# Antibody replacements against a Faecalibacterium phage integrase domain protein

The target is a phage integrase SAM-like domain-containing protein from Faecalibacterium.

Target sequence: MRNRDLRPAARPNPTIQQAFERFQKYNRLKNLSQGSLDFYAAKGRSFFRFLGDTEQPIHTITEETVEDYIFYMKDQKLHDTTINTNLRMVRAFCTGVWKKAIWKSIRSD

Starting antibody Fv, numbered sequentially along each chain: VH: EVQLVESGGGLVQPGGSLRLSCAASGFTFSDDWITWVRQAPGKGLEWVSVIDEDGNTYYADSVKGRFTISRHNSKNTLFLQMNSLRAEDTAVYYCARVQGGYAMDVWGQGTTVTVSS VL: DIQMTQSPSSLSASVGDRVTITCRASQSVYKFLNWYQQKPGKAPKLLIFAASKLETGAPSRFSGSGSGTDFTLTISSLQPEDFATYYCQQSYKPTSPTFGQGTKLEIK

The two are predicted to dock like this:
């Protein structure tokens, strides 16, 4: 997949951190268990450790960013279970952002 | 407020054992990477060990097989079990939280371990 | 292990001076380079993470730059409270991070 601009054309430019907070609200609205919400919170922090600066606009996350994170994790001595669970969160978060599902559910509030 | 407080340091003979504790407050401890870093007198910083959010553990070569990192998430406490201690293990031991860029953003004040006859 | 080499090992400077400390990695660490300040008898304190990002609460006179193998920490106008030892640290291998040997900064 190629890089894509995730920013909605007519929306405020949310930060990565703000987008993740909205992702978690979306998950709560879908009635995900507390265990699932805690999982996403922990793995979100892991992705943020990789990104470094989460006050940047969400559109700075592209498919290349996700590919770089995958490559980074494979290049490390990280345990396979950590890699796989990190990937599961990243895929869920990025899918929600790219399809704008996170913004729709949170904005109506 | 995020805080880390180490304890359990002391004087021990070579070949002895000691267990360090690191008490965390002000954040969700169970899902963070937490690390031990040591500093010998008059020397620089040396990474010792880290535990990730899934409980996987990693060690510096200098301590592998002798030190064990663990945590009790329900008590917000990190441990470092140190066995077969050597004179070169003499240091101030810090615990630290690992965050953005995998940097160590919050440090405790340290606990001193002295290994001597 | 990735070796981190700081330069200089020590320096003296006057209040108001611009100070530059360098850090070289034995292989690329991309932007995974962090800077810490340590005052005598105290724990280290994070100043810069991800090569150039200023930690919350760190003074704006501190800046970091570089990527790959060569990095710099700059203090734009040295203050008396900046007397300390500064360490770089690679986190590209977060399960085997390594520190530079430190740079002792003395205020004249």
């Amino acid at each position: 997949m190629r890089n894509r601009d995730l920013r909605p054309a007519a929306r405020p430019n949310p930060t990565i951190q703000q987008a993740f907070e909205r992702f978690q609200k979306y998950n709560r609205l879908k009635n995900l268990s507390q265990g699932s919400l805690d999982f996403y919170a922990a793995k979100g922090r892991s992705f943020f450790r990789f990104l470094g600066d989460t006050e940047q606009p969400i559109h700075t996350i592209t498919e290349e960013t996700v590919e770089d994170y995958i490559f980074y994790m494979k290049d490390q001595k990280l345990h396979d279970t950590t890699i796989n669970t990190n990937l599961r969160m990243v895929r869920a978060f990025c899918t929600g952002v790219w399809k704008k599902a996170i913004w729709k559910s949170i904005r109506s509030d | 407020e995020v805080q880390l407080v180490e304890s359990g340091g002391g004087l021990v003979q070579p070949g002895g054992s000691l267990r360090l504790s690191c008490a965390a407050s002000g954040f969700t401890f169970s899902d963070d990477w937490i690390t031990w870093v040591r500093q010998a007198p008059g020397k620089g910083l040396e990474w010792v060990s880290v535990i990730d959010e899934d409980g996987n553990t990693y060690y510096a070569d200098s301590v592998k097989g002798r030190f064990t990192i663990s945590r009790h998430n329900s008590k917000n406490t990190l441990f470092l079990q140190m066995n077969s201690l050597r004179a070169e293990d003499t240091a101030v031991y810090y615990c630290a939280r690992v965050q953005g860029g995998y940097a160590m953003d919050v440090w405790g004040q340290g606990t001193t371990v002295t290994v001597s006859s | 292990d990735i070796q981190m080499t700081q330069s200089p090992s020590s320096l003296s400077a006057s209040v108001g001076d611009r100070v530059t400390i360098t850090c070289r990695a034995s292989q690329s660490v991309y932007k995974f380079l962090n800077w810490y300040q340590q005052k005598p008898g105290k724990a280290p304190k994070l100043l810069i993470f991800a090569a150039s990002k200023l930690e919350t609460g760190a003074p704006s006179r501190f800046s970091g730059s570089g990527s790959g193998t060569d990095f710099t920490l700059t203090i734009s106008s040295l203050q008396p409270e900046d007397f300390a030892t500064y360490y770089c640290q690679q986190s590209y291998k977060p399960t085997s991070p390594t520190f530079g040997q430190g740079t002792k900064l003395e205020i004249k």

Every structure and effect described here is computed by modelling the interface, and none is measured.

## Round 1: heavy-chain tyrosine 58 to asparagine, glutamine 99 to arginine and glycine 100 to glutamate; light-chain tyrosine 30 to aspartate

Q: In the parent, here the starting antibody, Tyr58 grazes target Leu78 and His79. In CDR-H3, Gln99 brushes target Arg45 and Arg49, and Gly100 brushes Phe48, Arg49 and Gly52. Tyr30 has no lasting contact. What follows from replacing all four?

A: The set is predicted to be very harmful. No reliable binding arrangement emerges, and this round cannot single out a cause.

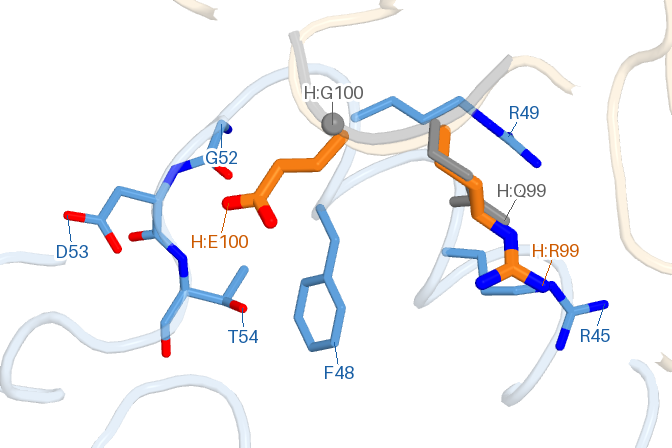
Heavy-chain glycine 100 to glutamate and glutamine 99 to arginine near target Arg45, Phe48, Arg49 and Gly52, with old side chains gray, new ones orange and the target blue. The close-ups each come from a single predicted structure, whose polar contacts are dashed; the text goes by what most predictions agree on, which may be fewer bonds.

## Round 2: heavy-chain threonine 28 to arginine and glycine 100 to proline; light-chain phenylalanine 32 to methionine and lysine 53 to arginine

Q: Thr28 skims target Arg45 and Gly100 skims Phe48, Arg49 and Gly52. Phe32 rests against target Phe50 and Tyr72, while Lys53 forms a salt bridge with target Asp53. How does this set fare?

A: It is predicted to be strongly harmful, leaving the complex uncertain. Proline may constrain CDR-H3, or the aromatic ring may be missed.

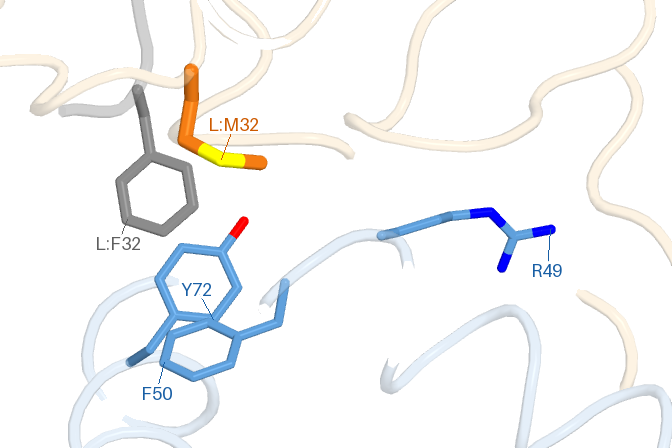
Light-chain phenylalanine 32 to methionine beside target Arg49, Phe50 and Tyr72.

## Round 3: heavy-chain glutamate 53 to aspartate

Q: Glu53, in CDR-H2, lies against target Lys43 in a salt bridge and hydrogen bonds to Ser46. What does a shorter acid do?

A: This replacement is predicted to be very helpful and enters the parent. Heavy-chain Asp53 pairs with target Arg45 and Arg49, and heavy-chain Asp31 gains backbone hydrogen bonds to both. Heavy-chain Asp32 loses its bridges to those arginines, and heavy-chain Asp54 its bridge to target Lys43. The shorter acid seems to let the antibody settle better around the arginines.

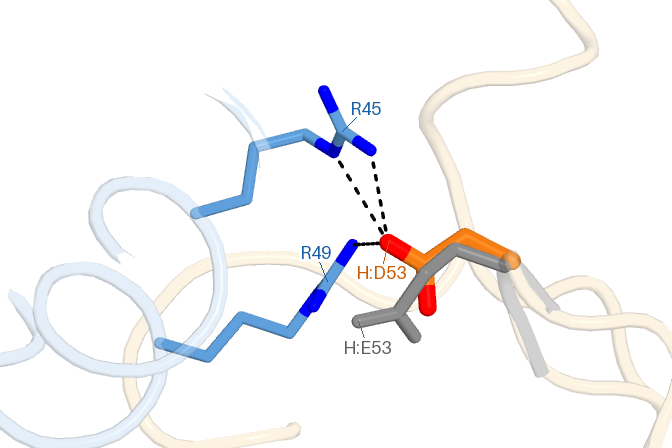
Heavy-chain glutamate 53 to aspartate with target Arg45 and Arg49.

## Round 4: heavy-chain glycine 100 to leucine; light-chain lysine 93 to arginine

Q: Gly100 only grazes target Phe48, Arg49 and Gly52, and Lys93, in CDR-L3, now only grazes Asp75 and Gln76. What do larger side chains bring?

A: The pair is predicted to be helpful, and both are kept. Leu100 nestles against target Phe48 and Gly52. Arg93 forms a salt bridge with target Asp75 and hydrogen bonds to its backbone and to Gln76, although light-chain Phe49 leaves target Asp53. Nonpolar packing and arginine's many hydrogen bond donors could each contribute.

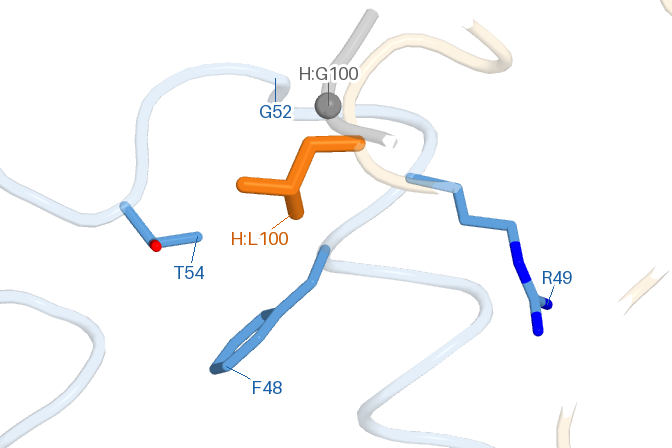
Heavy-chain glycine 100 to leucine among target Phe48, Arg49, Gly52 and Thr54.

## Round 5: heavy-chain glutamine 99 to glutamate

Q: Gln99 makes slight contact with target Arg49. How does a negative charge do here?

A: Glutamate is predicted to be very harmful, and no dependable complex forms. The contacts do not explain this, since a nearby arginine might seem a natural partner.

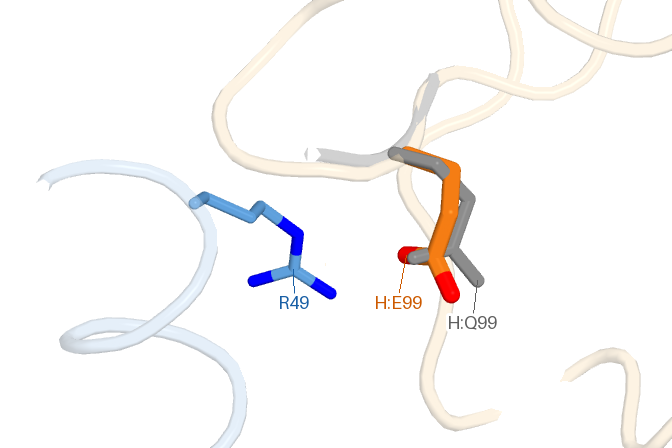
Heavy-chain glutamine 99 to glutamate near target Arg49.

## Round 6: heavy-chain tyrosine 58 to asparagine

Q: Tyr58, in CDR-H2, no longer has a consistent target contact. Does its ring matter?

A: The replacement is predicted to be harmless but brings no gain, so the parent keeps tyrosine. Asn58 also stays clear of the target, which probably explains the tolerance.

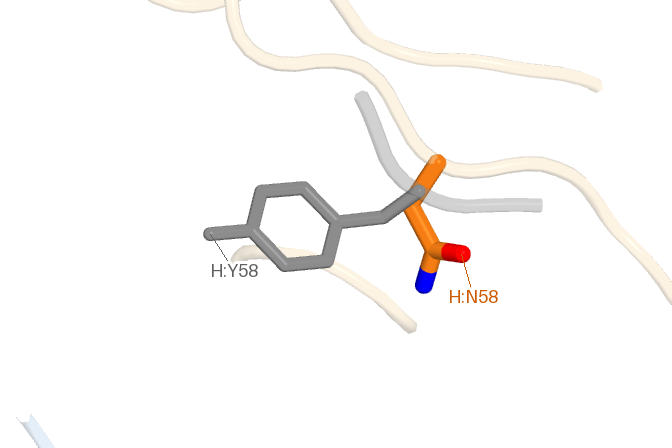
Heavy-chain tyrosine 58 to asparagine, with no target residue near enough to draw.

## Round 7: heavy-chain leucine 100 to arginine

Q: Leu100 sits against target Phe48 and Gly52. What happens with a longer, positive side chain?

A: The effect is predicted to be severely harmful. Arg100 keeps target Gly52 but loses Phe48, while light-chain Tyr92 gains a backbone hydrogen bond to target Tyr72. A charged group probably suits this nonpolar spot poorly.

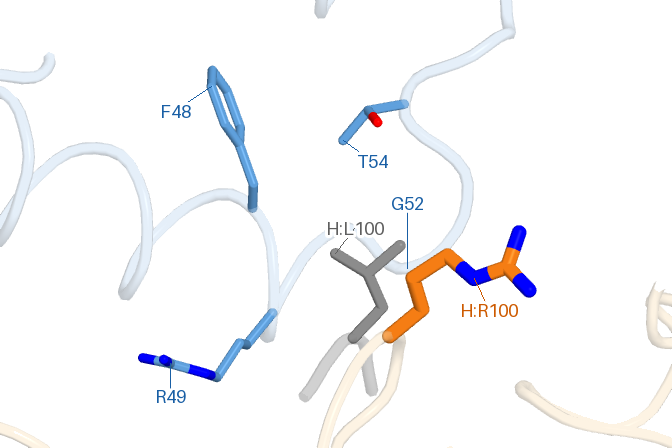
Heavy-chain leucine 100 to arginine near target Phe48, Arg49 and Gly52.

## Round 8: heavy-chain valine 98 to alanine and glycine 101 to proline

Q: Val98 brushes target Arg49, and Gly101 hydrogen bonds to it, backbone to backbone. What comes of changing both?

A: Together they are predicted to be very harmful, with no trustworthy placement on the target. Proline, which lacks a backbone amide hydrogen, is a plausible suspect.

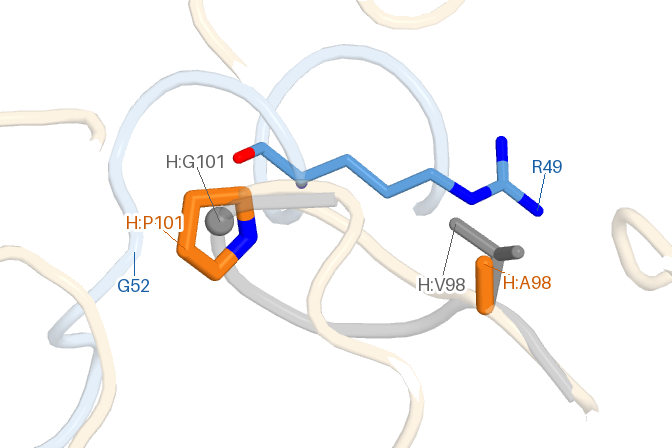
Heavy-chain glycine 101 to proline and valine 98 to alanine near target Arg49 and Gly52.

## Round 9: heavy-chain leucine 100 to glutamate

Q: Leu100 still covers target Phe48 and Gly52. How does an acid compare?

A: Glutamate is predicted to be strongly harmful, and the binding arrangement becomes uncertain. With both charges faring badly, the site appears to prefer a nonpolar side chain. This replacement may also have contributed in round 1.

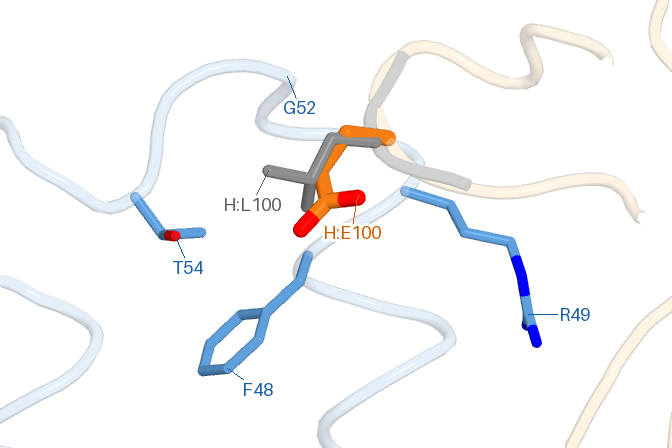
Heavy-chain leucine 100 to glutamate near target Phe48, Arg49 and Gly52.

## Round 10: light-chain lysine 53 to arginine and proline 94 to glycine

Q: Lys53, in CDR-L2, lies against target Asp53 in a salt bridge, and Pro94 skims Tyr72 and Gln76. What do these replacements do?

A: The combination is predicted to be very harmful and gives no reliable complex. Arginine may fit poorly despite keeping the charge, or glycine may loosen CDR-L3.

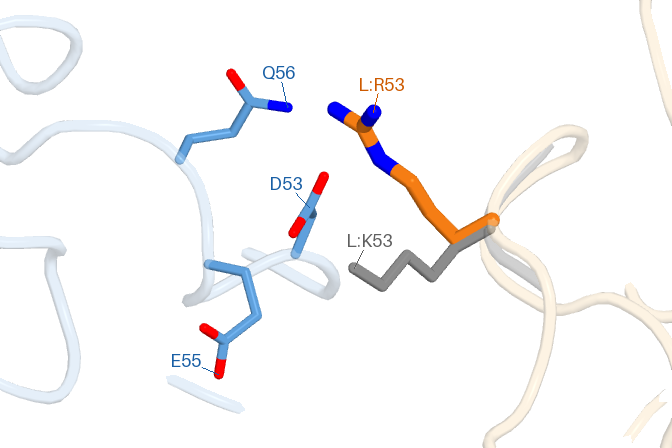
Light-chain lysine 53 to arginine near target Asp53, Glu55 and Gln56.

## Round 11: heavy-chain leucine 100 to arginine; light-chain arginine 93 to tyrosine

Q: Leu100 contacts target Phe48 and Gly52, while Arg93 holds Asp75 and Gln76 through a salt bridge and hydrogen bonds. How does the pair fare?

A: It is predicted to be highly harmful. Tyr93 merely leans on target Gln76, and the heavy-chain contacts around target Arg45 rearrange. Arg100 reaches both Phe48 and Gly52 this time, suggesting that its chemistry matters more than the contact lost in round 7, though Tyr93 may share the blame.

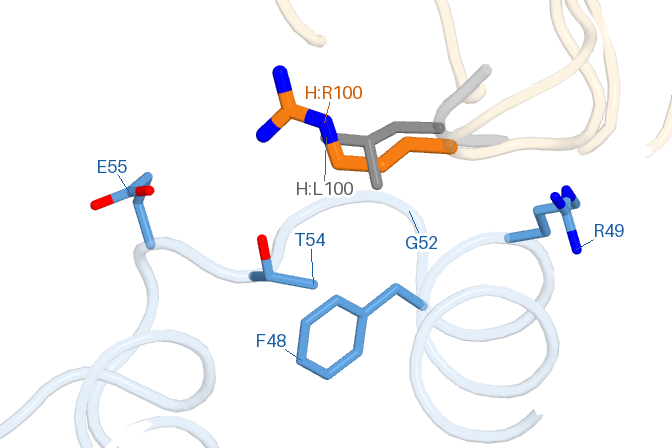
Heavy-chain leucine 100 to arginine among target Phe48, Arg49, Gly52 and Glu55.

## Round 12: heavy-chain glycine 101 to proline

Q: Gly101 shares a backbone hydrogen bond with target Arg49. What does proline do when Val98 is retained?

A: Alone, it is predicted to be very harmful, with no convincing complex, so it could account for round 8. Its ring probably disrupts the hydrogen bond or the loop shape supporting it.

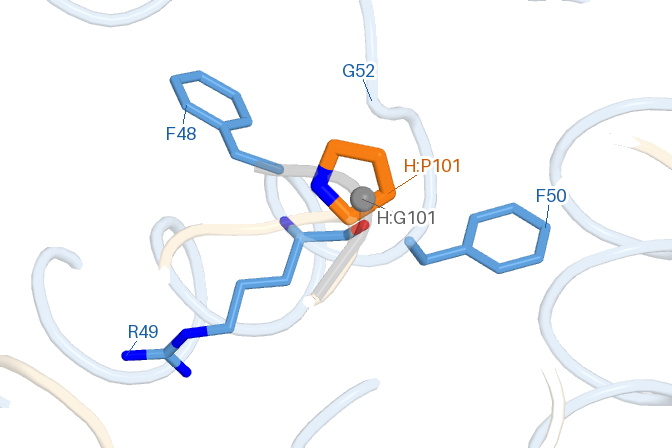
Heavy-chain glycine 101 to proline beside target Phe48, Arg49, Phe50 and Gly52.

## Round 13: heavy-chain glycine 101 to aspartate; light-chain arginine 93 to glutamate

Q: Gly101 bonds to the backbone of target Arg49, and Arg93 engages Asp75 and Gln76. What is the effect of two acids?

A: They are predicted to be severely harmful, leaving the placement unresolved. Glu93 could repel target Asp75, and Asp101 could crowd a close backbone approach.

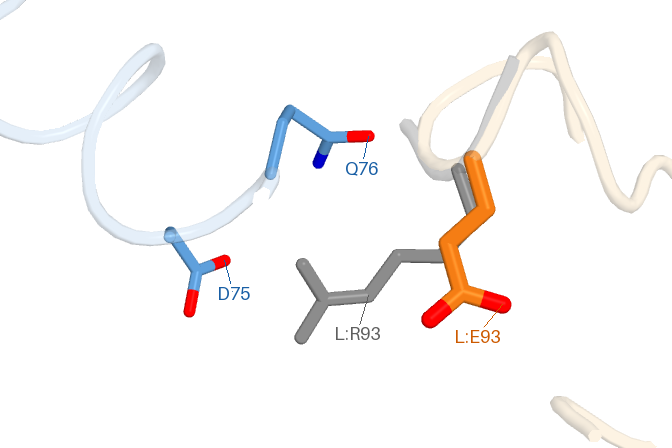
Light-chain arginine 93 to glutamate near target Asp75 and Gln76.

## Round 14: heavy-chain aspartate 31 to glutamate; light-chain phenylalanine 32 to tyrosine

Q: Asp31, in CDR-H1, lies against target Arg45 in a salt bridge and makes backbone hydrogen bonds with Arg45 and Arg49. Phe32, in CDR-L1, touches Phe50 and Tyr72. What do close chemical relatives do?

A: This pair is predicted to be harmful. Glu31 only grazes target Asp38, Ala42 and Arg45, though nearby heavy-chain acids gain polar contacts. Tyr32 keeps target Tyr72 but trades packing against Phe50 for a hydrogen bond to its backbone. Either change could spoil a close fit.

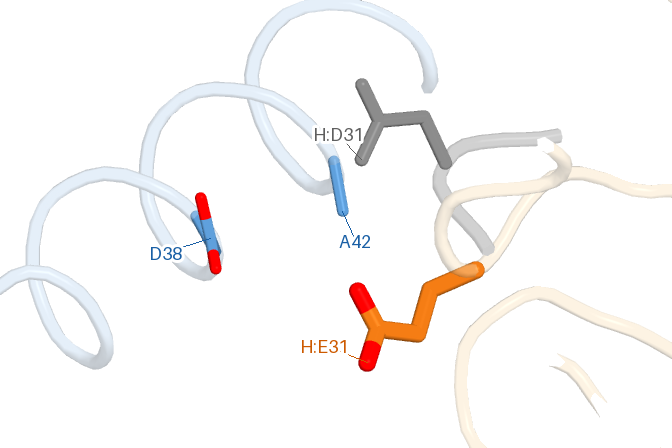
Heavy-chain aspartate 31 to glutamate near target Asp38 and Ala42.

## Round 15: heavy-chain glycine 101 to tyrosine; light-chain lysine 31 to isoleucine

Q: Gly101 hydrogen bonds to the backbone of target Arg49, and Lys31 to that of Leu51. How do bulky, uncharged residues fare?

A: The outcome is predicted to be very harmful, and no credible complex remains. Position 101 may have room only for glycine, but isoleucine also cannot supply lysine's side-chain hydrogen bond.

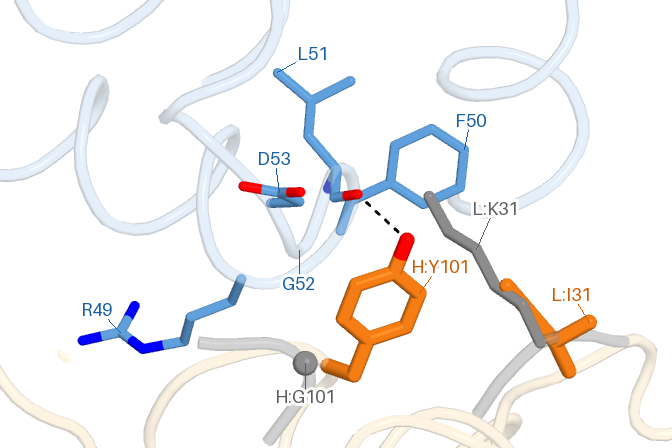
Heavy-chain glycine 101 to tyrosine and light-chain lysine 31 to isoleucine along target Arg49 to Asp53.

## Round 16: light-chain phenylalanine 32 to leucine and lysine 53 to histidine

Q: Phe32 spans target Phe50 and Tyr72, and Lys53 pairs with target Asp53. What changes with these two?

A: They are predicted to be harmful. Leu32 keeps only Tyr72, and His53 still touches target Asp53 but offers a hydrogen bond in place of the salt bridge. Light-chain Tyr30 picks up target Phe50 and Asp68, apparently too little to compensate.

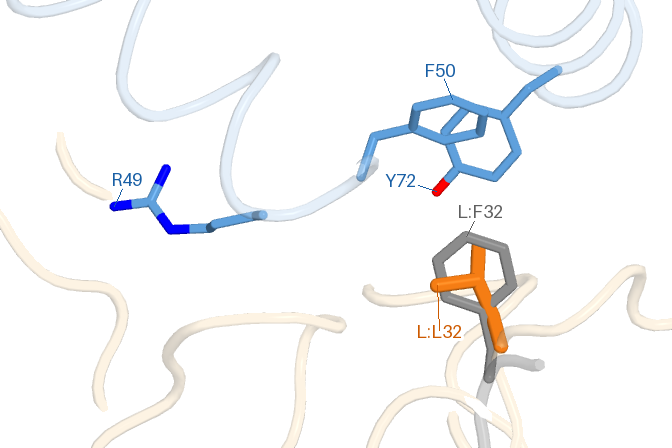
Light-chain phenylalanine 32 to leucine beside target Arg49, Phe50 and Tyr72.

## Round 17: light-chain lysine 53 to histidine and tyrosine 92 to phenylalanine

Q: Lys53 bridges to target Asp53. Tyr92 rests on target Tyr72, hydrogen bonds to Asp75 and makes a backbone hydrogen bond with Gln76. What follows from replacing both?

A: The pair is predicted to be strongly harmful, despite some added heavy-chain contacts. His53 touches target Asp53 without a salt bridge. Phe92 still meets Tyr72 and Gln76 but has no hydroxyl for Asp75. Losing partners for both target acids is a likely reason.

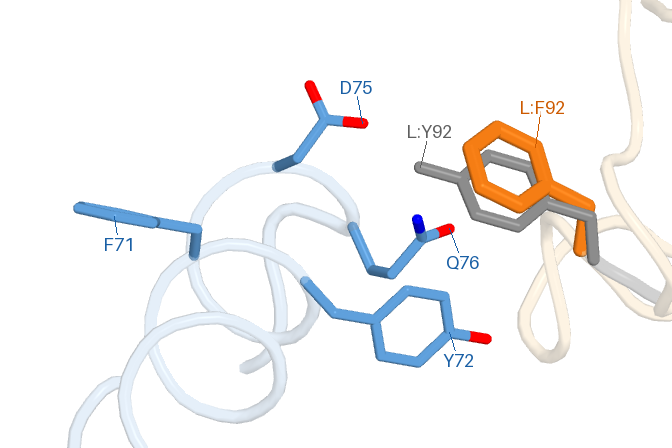
Light-chain tyrosine 92 to phenylalanine near target Phe71, Tyr72, Asp75 and Gln76.

## Round 18: heavy-chain aspartate 31 to asparagine and glutamine 99 to arginine; light-chain lysine 31 to histidine and threonine 95 to tyrosine

Q: Asp31 engages target Arg45 and Arg49, Gln99 skims Arg49, Lys31 bonds to the backbone of Leu51, and Thr95 has no regular contact. How does this set fare?

A: The set is predicted to be helpful, and all four enter the parent. Asn31 hydrogen bonds to both target arginines without a salt bridge, and His31 bonds to the backbones of target Phe50 and Leu51. Light-chain Ala50 gains target Gly52, and light-chain Lys53 adds a bridge to target Glu55. Arg99 still only skims Arg49, and Tyr95 has no lasting contact. A closer light-chain fit may explain the gain, but no replacement is isolated.

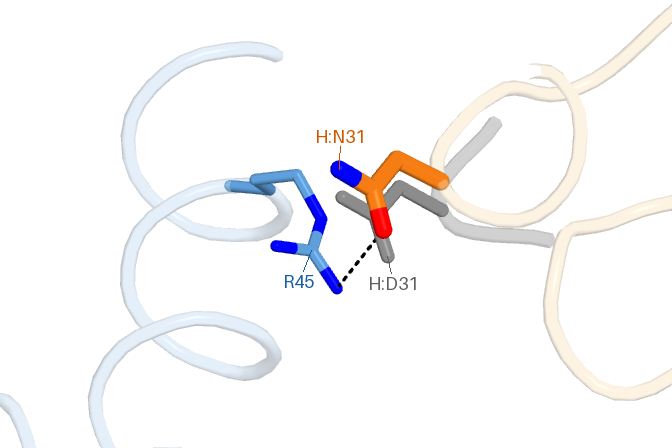
Heavy-chain aspartate 31 to asparagine beside target Arg45.

## What this target wants from a binder

The best design combines the replacements of rounds 3, 4 and 18 and is predicted to be far better than the start, with a confidently modelled interface.

Final sequence: VH: EVQLVESGGGLVQPGGSLRLSCAASGFTFSNDWITWVRQAPGKGLEWVSVIDDDGNTYYADSVKGRFTISRHNSKNTLFLQMNSLRAEDTAVYYCARVRLGYAMDVWGQGTTVTVSS VL: DIQMTQSPSSLSASVGDRVTITCRASQSVYHFLNWYQQKPGKAPKLLIFAASKLETGAPSRFSGSGSGTDFTLTISSLQPEDFATYYCQQSYRPYSPTFGQGTKLEIK

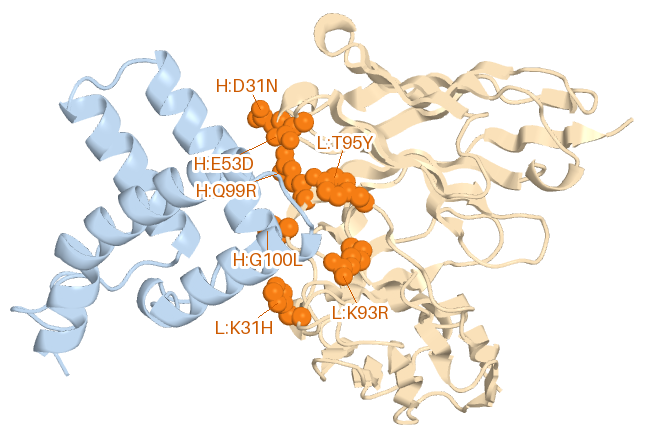
The final complex, with the target pale blue, the antibody pale orange and side chains that differ from the start as orange spheres.

On the heavy chain, the predictions favor short polar residues facing target Arg45 and Arg49: aspartate at 53, the clearest single gain, and asparagine or aspartate at 31. Trp33 and Tyr102 also pack against Arg49, though neither is varied. Position 100 suits nonpolar leucine against target Phe48 and Gly52, and 101 suits glycine for its backbone bond to Arg49.

On the light chain, they favor phenylalanine at 32 against target Phe50 and Tyr72, and a hydrogen bond donor such as histidine at 31. Lys53 complements target Asp53 and Glu55, while Tyr92 and Arg93 serve target Asp75 and Gln76. These preferences are less certain because they rest on combined replacements.

The predictions argue most directly against glutamate at heavy-chain 99, either charge at 100 and proline at 101. They also discourage removing the light-chain partners of the target's acids, and assuming that a chemically similar residue will fit the same way.